An arginine on a β-strand marks this site on SepF, an archaeal cell division protein. It offers a binder both backbone hydrogen bonds and a long side chain, and it lies beside a helix that mixes hydrophobic and charged residues.

The target sequence: MQKTESPTYLKAITIRDQSDIHSIKDDMKKNMILILRVTPLAQKDVEQLRKLVEELYAQAKNFNADIARLGEERIIVTPPGVKIWKPEYDLK

The starting nanobody, numbered sequentially along its chain: QLQLVESGGGLVQAGGSMRLSCAASRNSNILYMGWHRQAPGKQRELVAKIFGVGIDYADSVKGRFTISRDNTKNTVYLQMNSLKVEDTAVYYCAAKDIGRDFDYWGQGTQVTVSS

The two are predicted to dock like this:
């Protein structure tokens, strides 16, 4: 039996507008690691970025995905089965 | 638990300057940090926030207040210039942690601007 191998993709996306949320949510369903550069939206309107990130967080919970800040300019979203190591885990 | 420690409040004359500091107790997934204030008899209002490289100010403080961040210490500062009596309030540091359902707040620091 020959196994078909499908790579797990990592995709970098620059978020420029709150409406970009729709394509990001679609990409979250595709079993990809997403690296989201938030700088353009953050410079434009911090409140819109907050709302977008809270919406992504809610969807990540629904899909058993993970989400975290990656430095000052980026957010990382991972598919189910890939967990982000967080600082509180080091306290155990 | 994340703890926020404010410092720098006190009494200052109108037209004067004051700098507030807020340090997070550990380096976690802090989405944003910022300052709110509550004057006697009024609702708590946003003063300034910093979200990655983005910065937002309340209209009432634009041009007079400056928020900045020490990226190495998870600390934000609020430089308050040209202070007015109406800036008198308790100033609260706030942070939003990604992956949590709630915000973190400091205990507040009193800023009093005398005429």
């Amino acid at each position: 039996m020959q196994k078909t191998e499908s790579p797990t993709y990592l995709k970098a996306i620059t978020i420029r507008d709150q409406s970009d949320i729709h394509s990001i949510k679609d990409d979250m369903k595709k079993n990809m690691i997403l690296i989201l550069r938030v700088t353009p939206l953050a410079q434009k309107d911090v409140e819109q970025l907050r709302k977008l990130v809270e919406e992504l967080y809610a969807q990540a919970k629904n899909f058993n995905a993970d989400i975290a800040r990656l430095g000052e300019e980026r957010i990382i979203v991972t598919p189910p089965g890939v967990k982000i190591w967080k600082p509180e885990y080091d306290l155990k | 638990q994340l703890q926020l420690v404010e410092s720098g409040g006190g009494l200052v004359q109108a037209g004067g300057s004051m700098r507030l500091s807020c340090a997070a107790s550990r380096n976690s997934n802090i989405l944003y940090m910022g300052w709110h204030r509550q004057a006697p008899g009024k609702q708590r209002e946003l003063v300034a926030k910093i979200f990655g490289v983005g910065i937002d100010y309340a209209d009432s403080v634009k041009g007079r207040f400056t928020i900045s961040r020490d990226n190495t210490k998870n600390t934000v500062y609020l430089q308050m210039n040209s202070l007015k009596v109406e800036d008198t309030a308790v100033y609260y540091c706030a942070a939003k942690d990604i992956g949590r359902d709630f915000d973190y707040w400091g205990q507040g620091t009193q800023v009093t601007v005398s005429s």

Every structure here is a prediction, and every statement about binding is inferred from those models without measurement.

The arginine is target R69, hydrogen-bonded by N29 and I30 in the binder's CDR1. In CDR2, F51 rests against target L49 and V53, while CDR3 sets I98 among target V53, I67, A68 and I75. Each step modifies the best design so far, called the parent sequence.

## Step 1: Polar loop residues

With G52→E, V53→N and D101→E, predicted affinity decreases. No reliable pose emerges, so only the old contacts can guide us. Binder V53 lies against target T39 and Q43, and D101 pairs with target K61. A glutamate at 52 might also be repelled by nearby target E72.

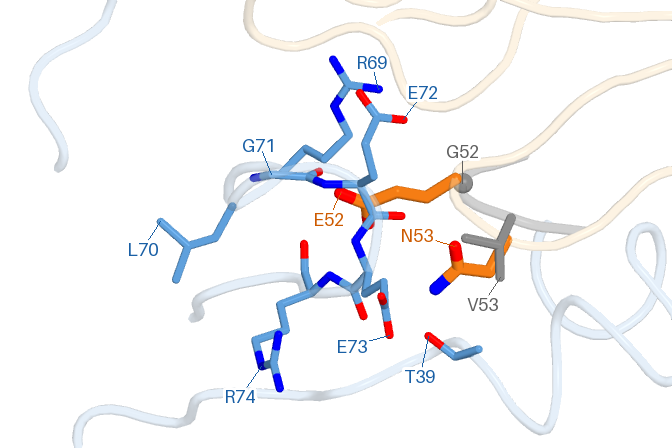
V53→N and G52→E are overlaid on the parent pose near target T39 and E72, with old side chains gray, new ones orange and target residues blue. These views use one predicted model apiece and draw its polar contacts as dashes; the discussion ignores those that don't recur across predictions.

## Step 2: CDR1 and position 98

The combination L31→Y, Y32→Q and I98→D is computed to be unfavorable. Its placement is uncertain, but aspartate would probably bury a charge in the hydrophobic patch that I98 covers. The contacts of binder L31 and Y32 with target V53 and R50 are also at stake.

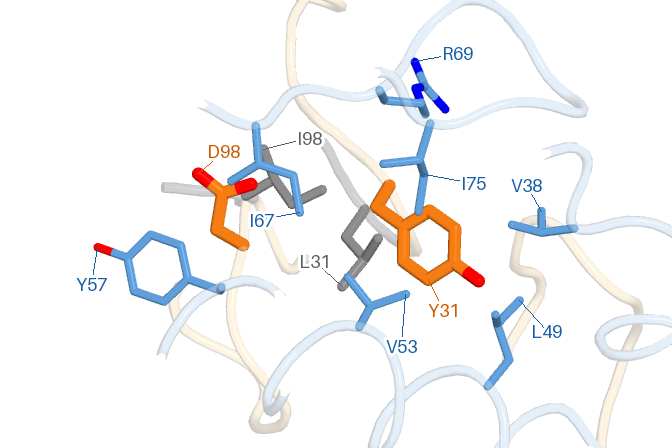
L31→Y and I98→D on the parent pose, near target V53, I67 and I75.

## Step 3: A hydroxyl and a lysine

For F51→Y, K96→L and G99→S, the predicted effect is negative. The complex is not modelled reliably. Leucine cannot keep K96's salt bridge to target E54, and tyrosine may bring an unsatisfied hydroxyl toward target L49.

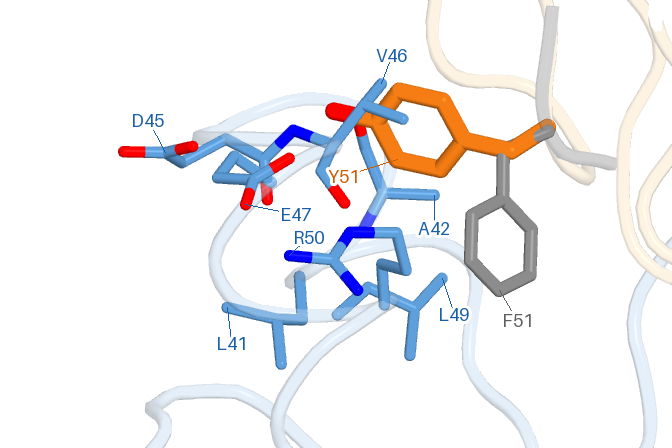
F51→Y on the parent pose, near target V46, L49 and R50.

## Step 4: Bulk at 53 and 99

V53→H and G99→I give a predicted loss. In the parent, the G99 backbone hydrogen-bonds to target Y57. Isoleucine might strain that turn, or histidine might fit poorly by target T39; without a dependable pose, both remain guesses.

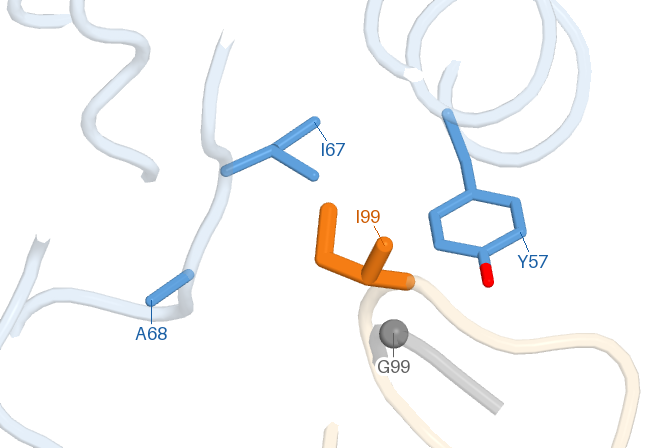
G99→I on the parent pose, near target Y57 and I67.

## Step 5: All three loops

Predicted affinity decreases with N29→K, F51→Q and R100→V. No clear arrangement results. Glutamine is plausibly too polar for target L49 and V53, and lysine may forfeit N29's bond to the target R69 backbone.

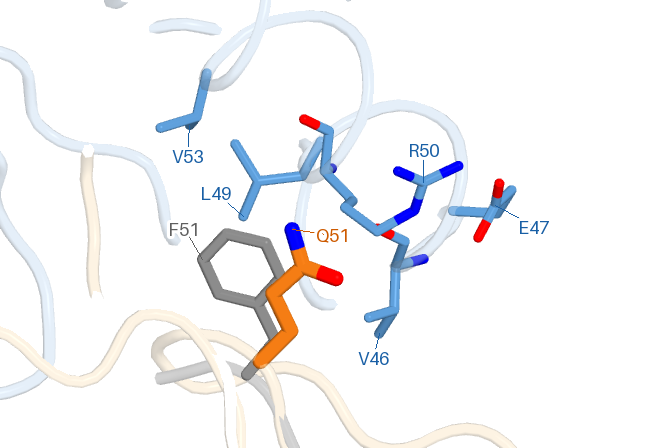
F51→Q on the parent pose, near target L49 and V53.

## Step 6: Aliphatic residues in CDR2

F51→I, G52→L and R100→E give a large predicted gain. Whereas G52 only grazes target E72, L52 reaches target V38, L49, R69 and I75. The pose shifts, I51 settles against target V46, L49 and R50, and binder V53 gains a backbone-to-backbone hydrogen bond with target E72.

E100 has no stable partner, so filling hydrophobic space with CDR2 is the likely explanation, although no substitution is isolated. All three enter the parent sequence.

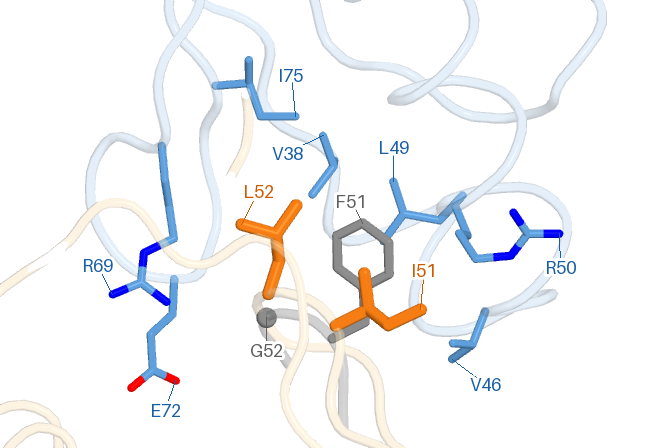
F51→I and G52→L among target V38, V46, L49 and I75.

## Step 7: Branched residues in CDR1

The predicted effect of R26→V, I30→V and L31→I is negative. Binder V30 keeps its backbone bond, V26 meets target L91, and I31 adds target R69 and I75. Binder L52 exchanges target L49 for E72. These contacts do not clearly explain the result.

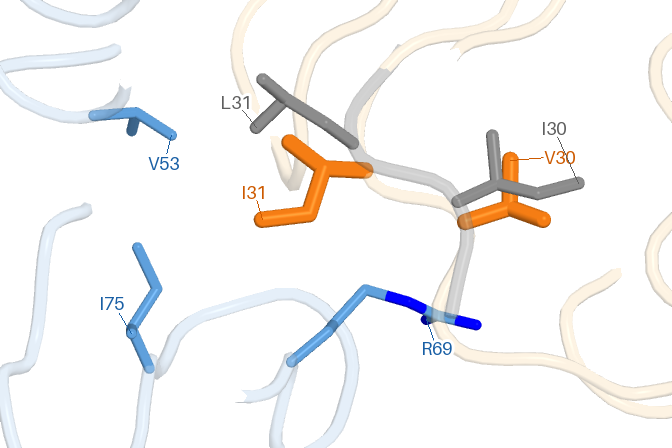
L31→I and I30→V beside target V53, R69 and I75.

## Step 8: Positions 31, 53 and 96

Together, L31→I, V53→A and K96→R are computed to be unfavorable. Alanine preserves the backbone bond to target E72 but gives up packing against T39 and E73. Binder R96 retains the bridge to target E54 while approaching the like charge of target R50. Either change could contribute.

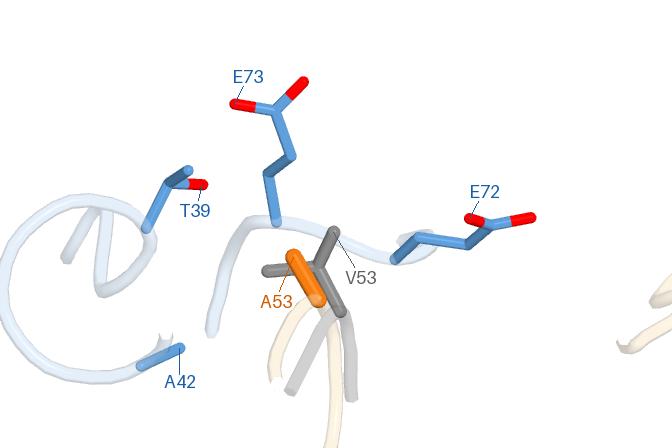
V53→A beside target T39, E72 and E73.

## Step 9: Positions 31 and 96

With L31→V and K96→R, predicted affinity increases, and both are carried forward. Binder residue 31 moves from target V53 to R69, R96 bridges to target E54, and binder S28 picks up target P87. The step 8 variant also has R96, so the difference between the two lies in the valines at 31 and 53.

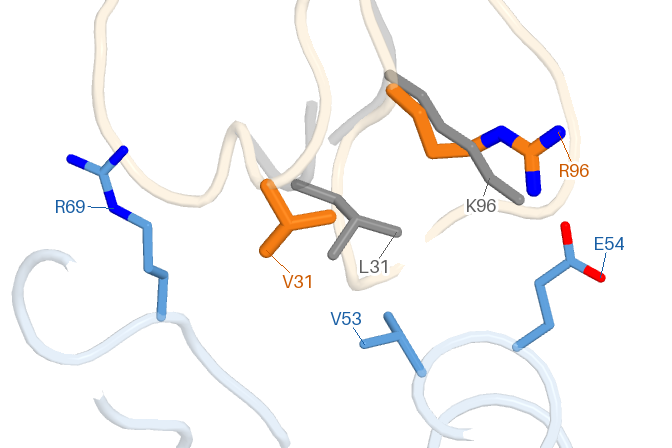
L31→V and K96→R with target V53, E54 and R69.

## Step 10: The end of CDR2

I55→Y and D56→I produce a large predicted loss. Both positions stay near target V46, but binder K49 loses its salt bridge to target E47, and I51 loses touch with V46. The cost may be indirect, outweighing new contacts between binder Y32 and target R50.

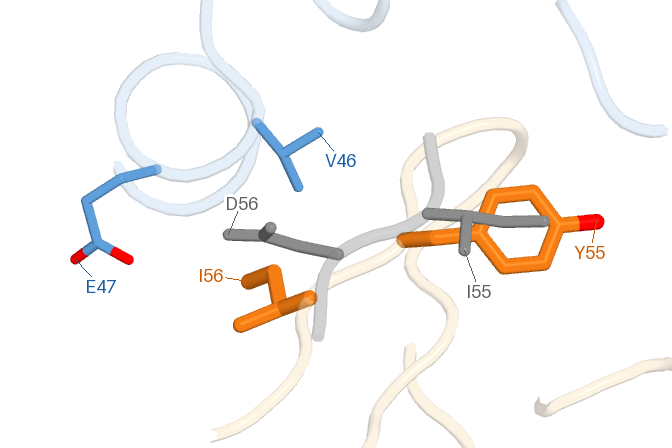
D56→I and I55→Y beside target V46 and E47.

## Step 11: Resizing interface residues

Predicted affinity decreases sharply with N29→R, I51→V and I98→Y. The model offers no trustworthy pose. N29 and I98 both lie against target A68, where larger residues may not fit, and valine shortens the reach of position 51 toward the target helix.

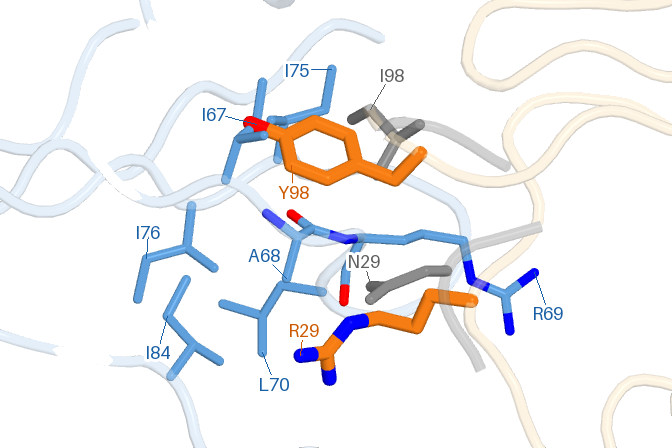
I98→Y and N29→R on the parent pose, near target I67, A68 and R69.

## Step 12: Positions 28, 29 and 52

S28→N, N29→F and L52→V are computed to be strongly unfavorable. The new contacts cannot be assigned. Phenylalanine cannot reproduce N29's hydrogen bond to the target R69 backbone, and valine may fall short of target V38 and I75.

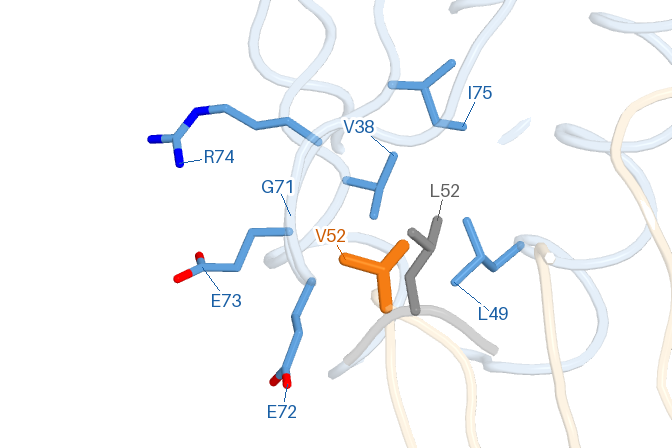
L52→V on the parent pose, near target V38 and I75.

## Step 13: The tip of CDR2

For L52→D, V53→L and G54→I, the predicted effect is strongly negative. No convincing complex forms in the model. Aspartate would put a charge between hydrophobic residues and target E72, while added bulk at 53 and 54 might distort the turn.

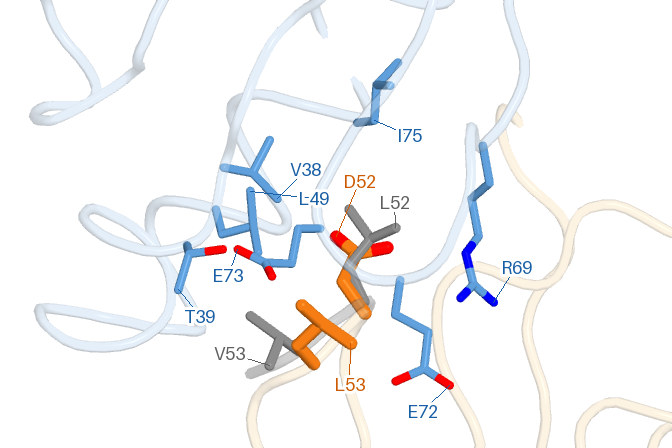
L52→D and V53→L near target V38, T39, E72 and I75.

## Step 14: Shorter side chains

A large predicted loss follows L52→V and R96→S. The pose is unresolved, but serine cannot maintain the salt bridge to target E54. Both variants containing V52 fare badly, which suggests that leucine's length matters, though each carries other substitutions.

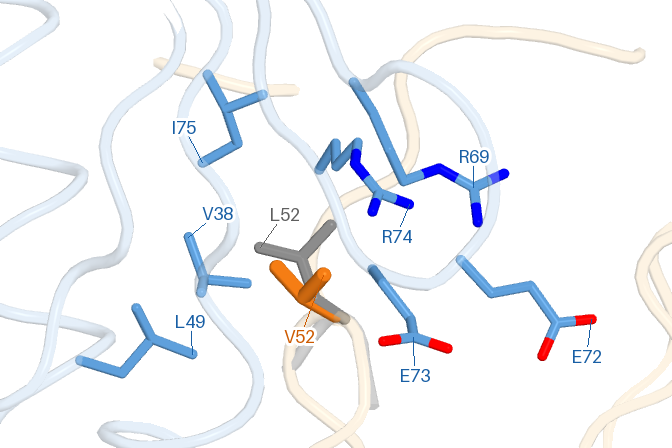
L52→V near target V38, R69 and I75.

## Step 15: The interface rim

Predicted affinity increases with S28→F, G99→N and D103→Y, which join the parent sequence. F28 gives up serine's hydrogen bond to target E88 and covers K86 as well as P87. N99 hydrogen-bonds to target K61 and D66 and touches I67, while Y103 only brushes target R50 and E54. A broader interface may account for the gain.

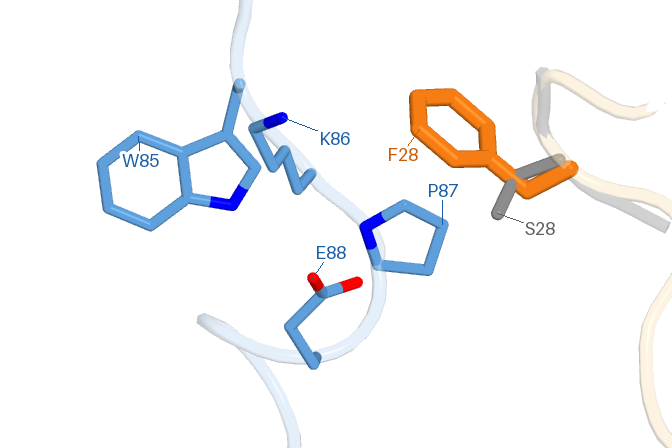
S28→F beside target K86, P87 and E88.

## Step 16: An acid at 99

The set I30→T, N99→E and Y103→F is computed to be highly unfavorable. Its geometry is uncertain. Glutamate could pair with target K61 but would also face target D66, and threonine might unsettle the CDR1 backbone that bonds to target R69.

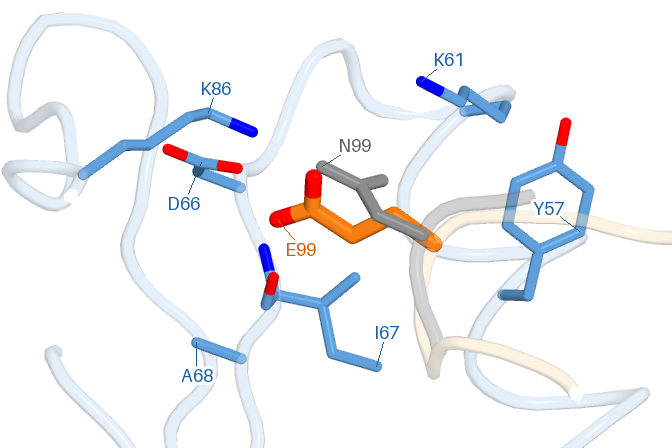
N99→E on the parent pose, near target K61 and D66.

## Step 17: A base at 99

With F28→R, D56→V and N99→K, predicted affinity decreases steeply. Again the binder cannot be placed reliably. Lysine poses the opposite problem to glutamate, possible repulsion from target K61. The other substitutions alter residues resting on target P87 and V46, so the cause remains open.

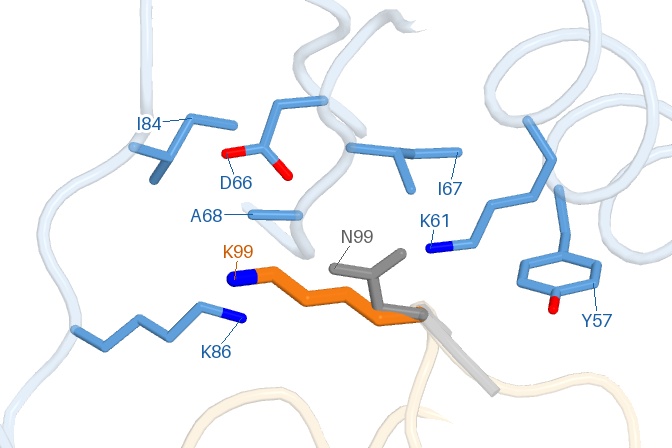
N99→K on the parent pose, near target K61, D66 and K86.

## Step 18: Two reversions

R96→K and N99→G leave predicted affinity about unchanged, and the parent sequence stays. Lysine still bridges to target E54, while glycine drops the bonds to target K61 and D66. Those bonds therefore seem dispensable, and the gain in step 15 may owe more to F28 or Y103, unless the two reversions offset each other.

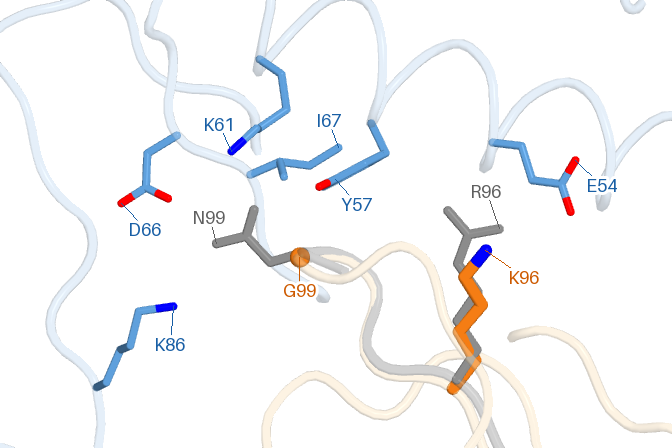
N99→G and R96→K with target E54, K61 and D66.

## Step 19: Aromatic rings

The predicted effect of N29→W, L52→Y and V53→H is strongly negative. The binder adopts a different pose: W29 takes over target R69 and I75, Y52 moves to target E54, Y57, A58 and K61, and H53 bonds to target E54 instead of E72. The rings probably cannot fit the parent arrangement.

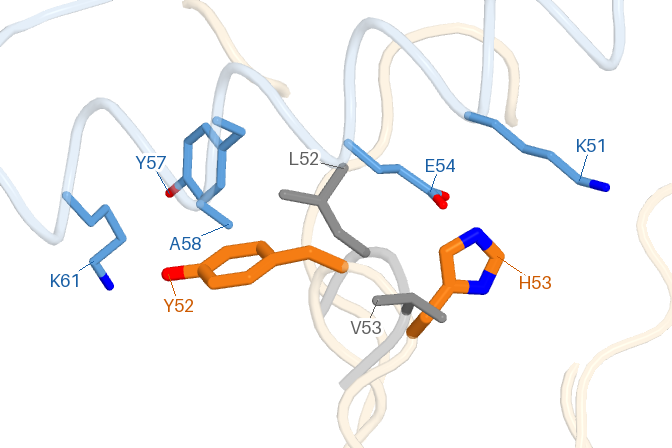
L52→Y and V53→H near target E54, Y57 and K61, with the old binder overlaid on the new pose.

## What the target asks of a binder

The best design comes from step 15, with a large predicted gain over the start. It carries S28→F, L31→V, F51→I, G52→L, K96→R, G99→N, R100→E and D103→Y.

Its sequence: QLQLVESGGGLVQAGGSMRLSCAASRNFNIVYMGWHRQAPGKQRELVAKIILVGIDYADSVKGRFTISRDNTKNTVYLQMNSLKVEDTAVYYCAARDINEDFYYWGQGTQVTVSS

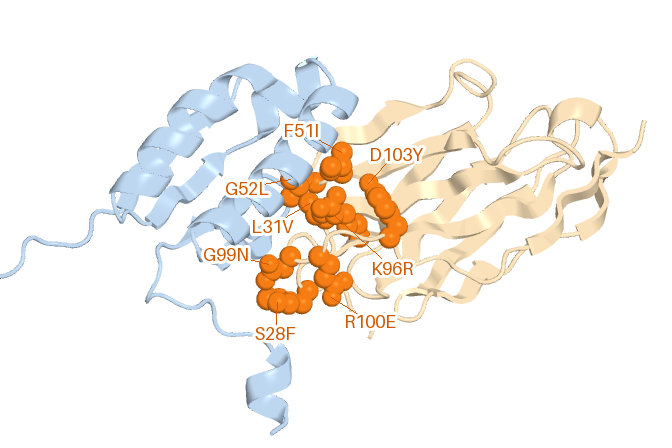
The final complex, with the target pale blue, the binder pale orange and side chains that differ from the start as orange spheres.

The predictions favor an aliphatic centre: binder I51 against target V46, L49 and R50, L52 against target V38 and I75, and I98 against target V53, I67, A68 and I75. Hydrogen bonds flank it, from binder N29 and I30 to target R69 and from the binder V53 backbone to target E72. They also favor valine at binder 31 and 53, lysine or arginine at 96 for target E54, and an intact bridge from binder K49 to target E47. At the rim, an aromatic residue at 28 may help, and 99 accepts asparagine or glycine.

Because substitutions come in groups, the cautions are inferences. The models disfavor charge at binder 52, 98 or 99, a shortened or aromatic residue at 52, bulky replacements for N29, and the paired change to Y55 and I56.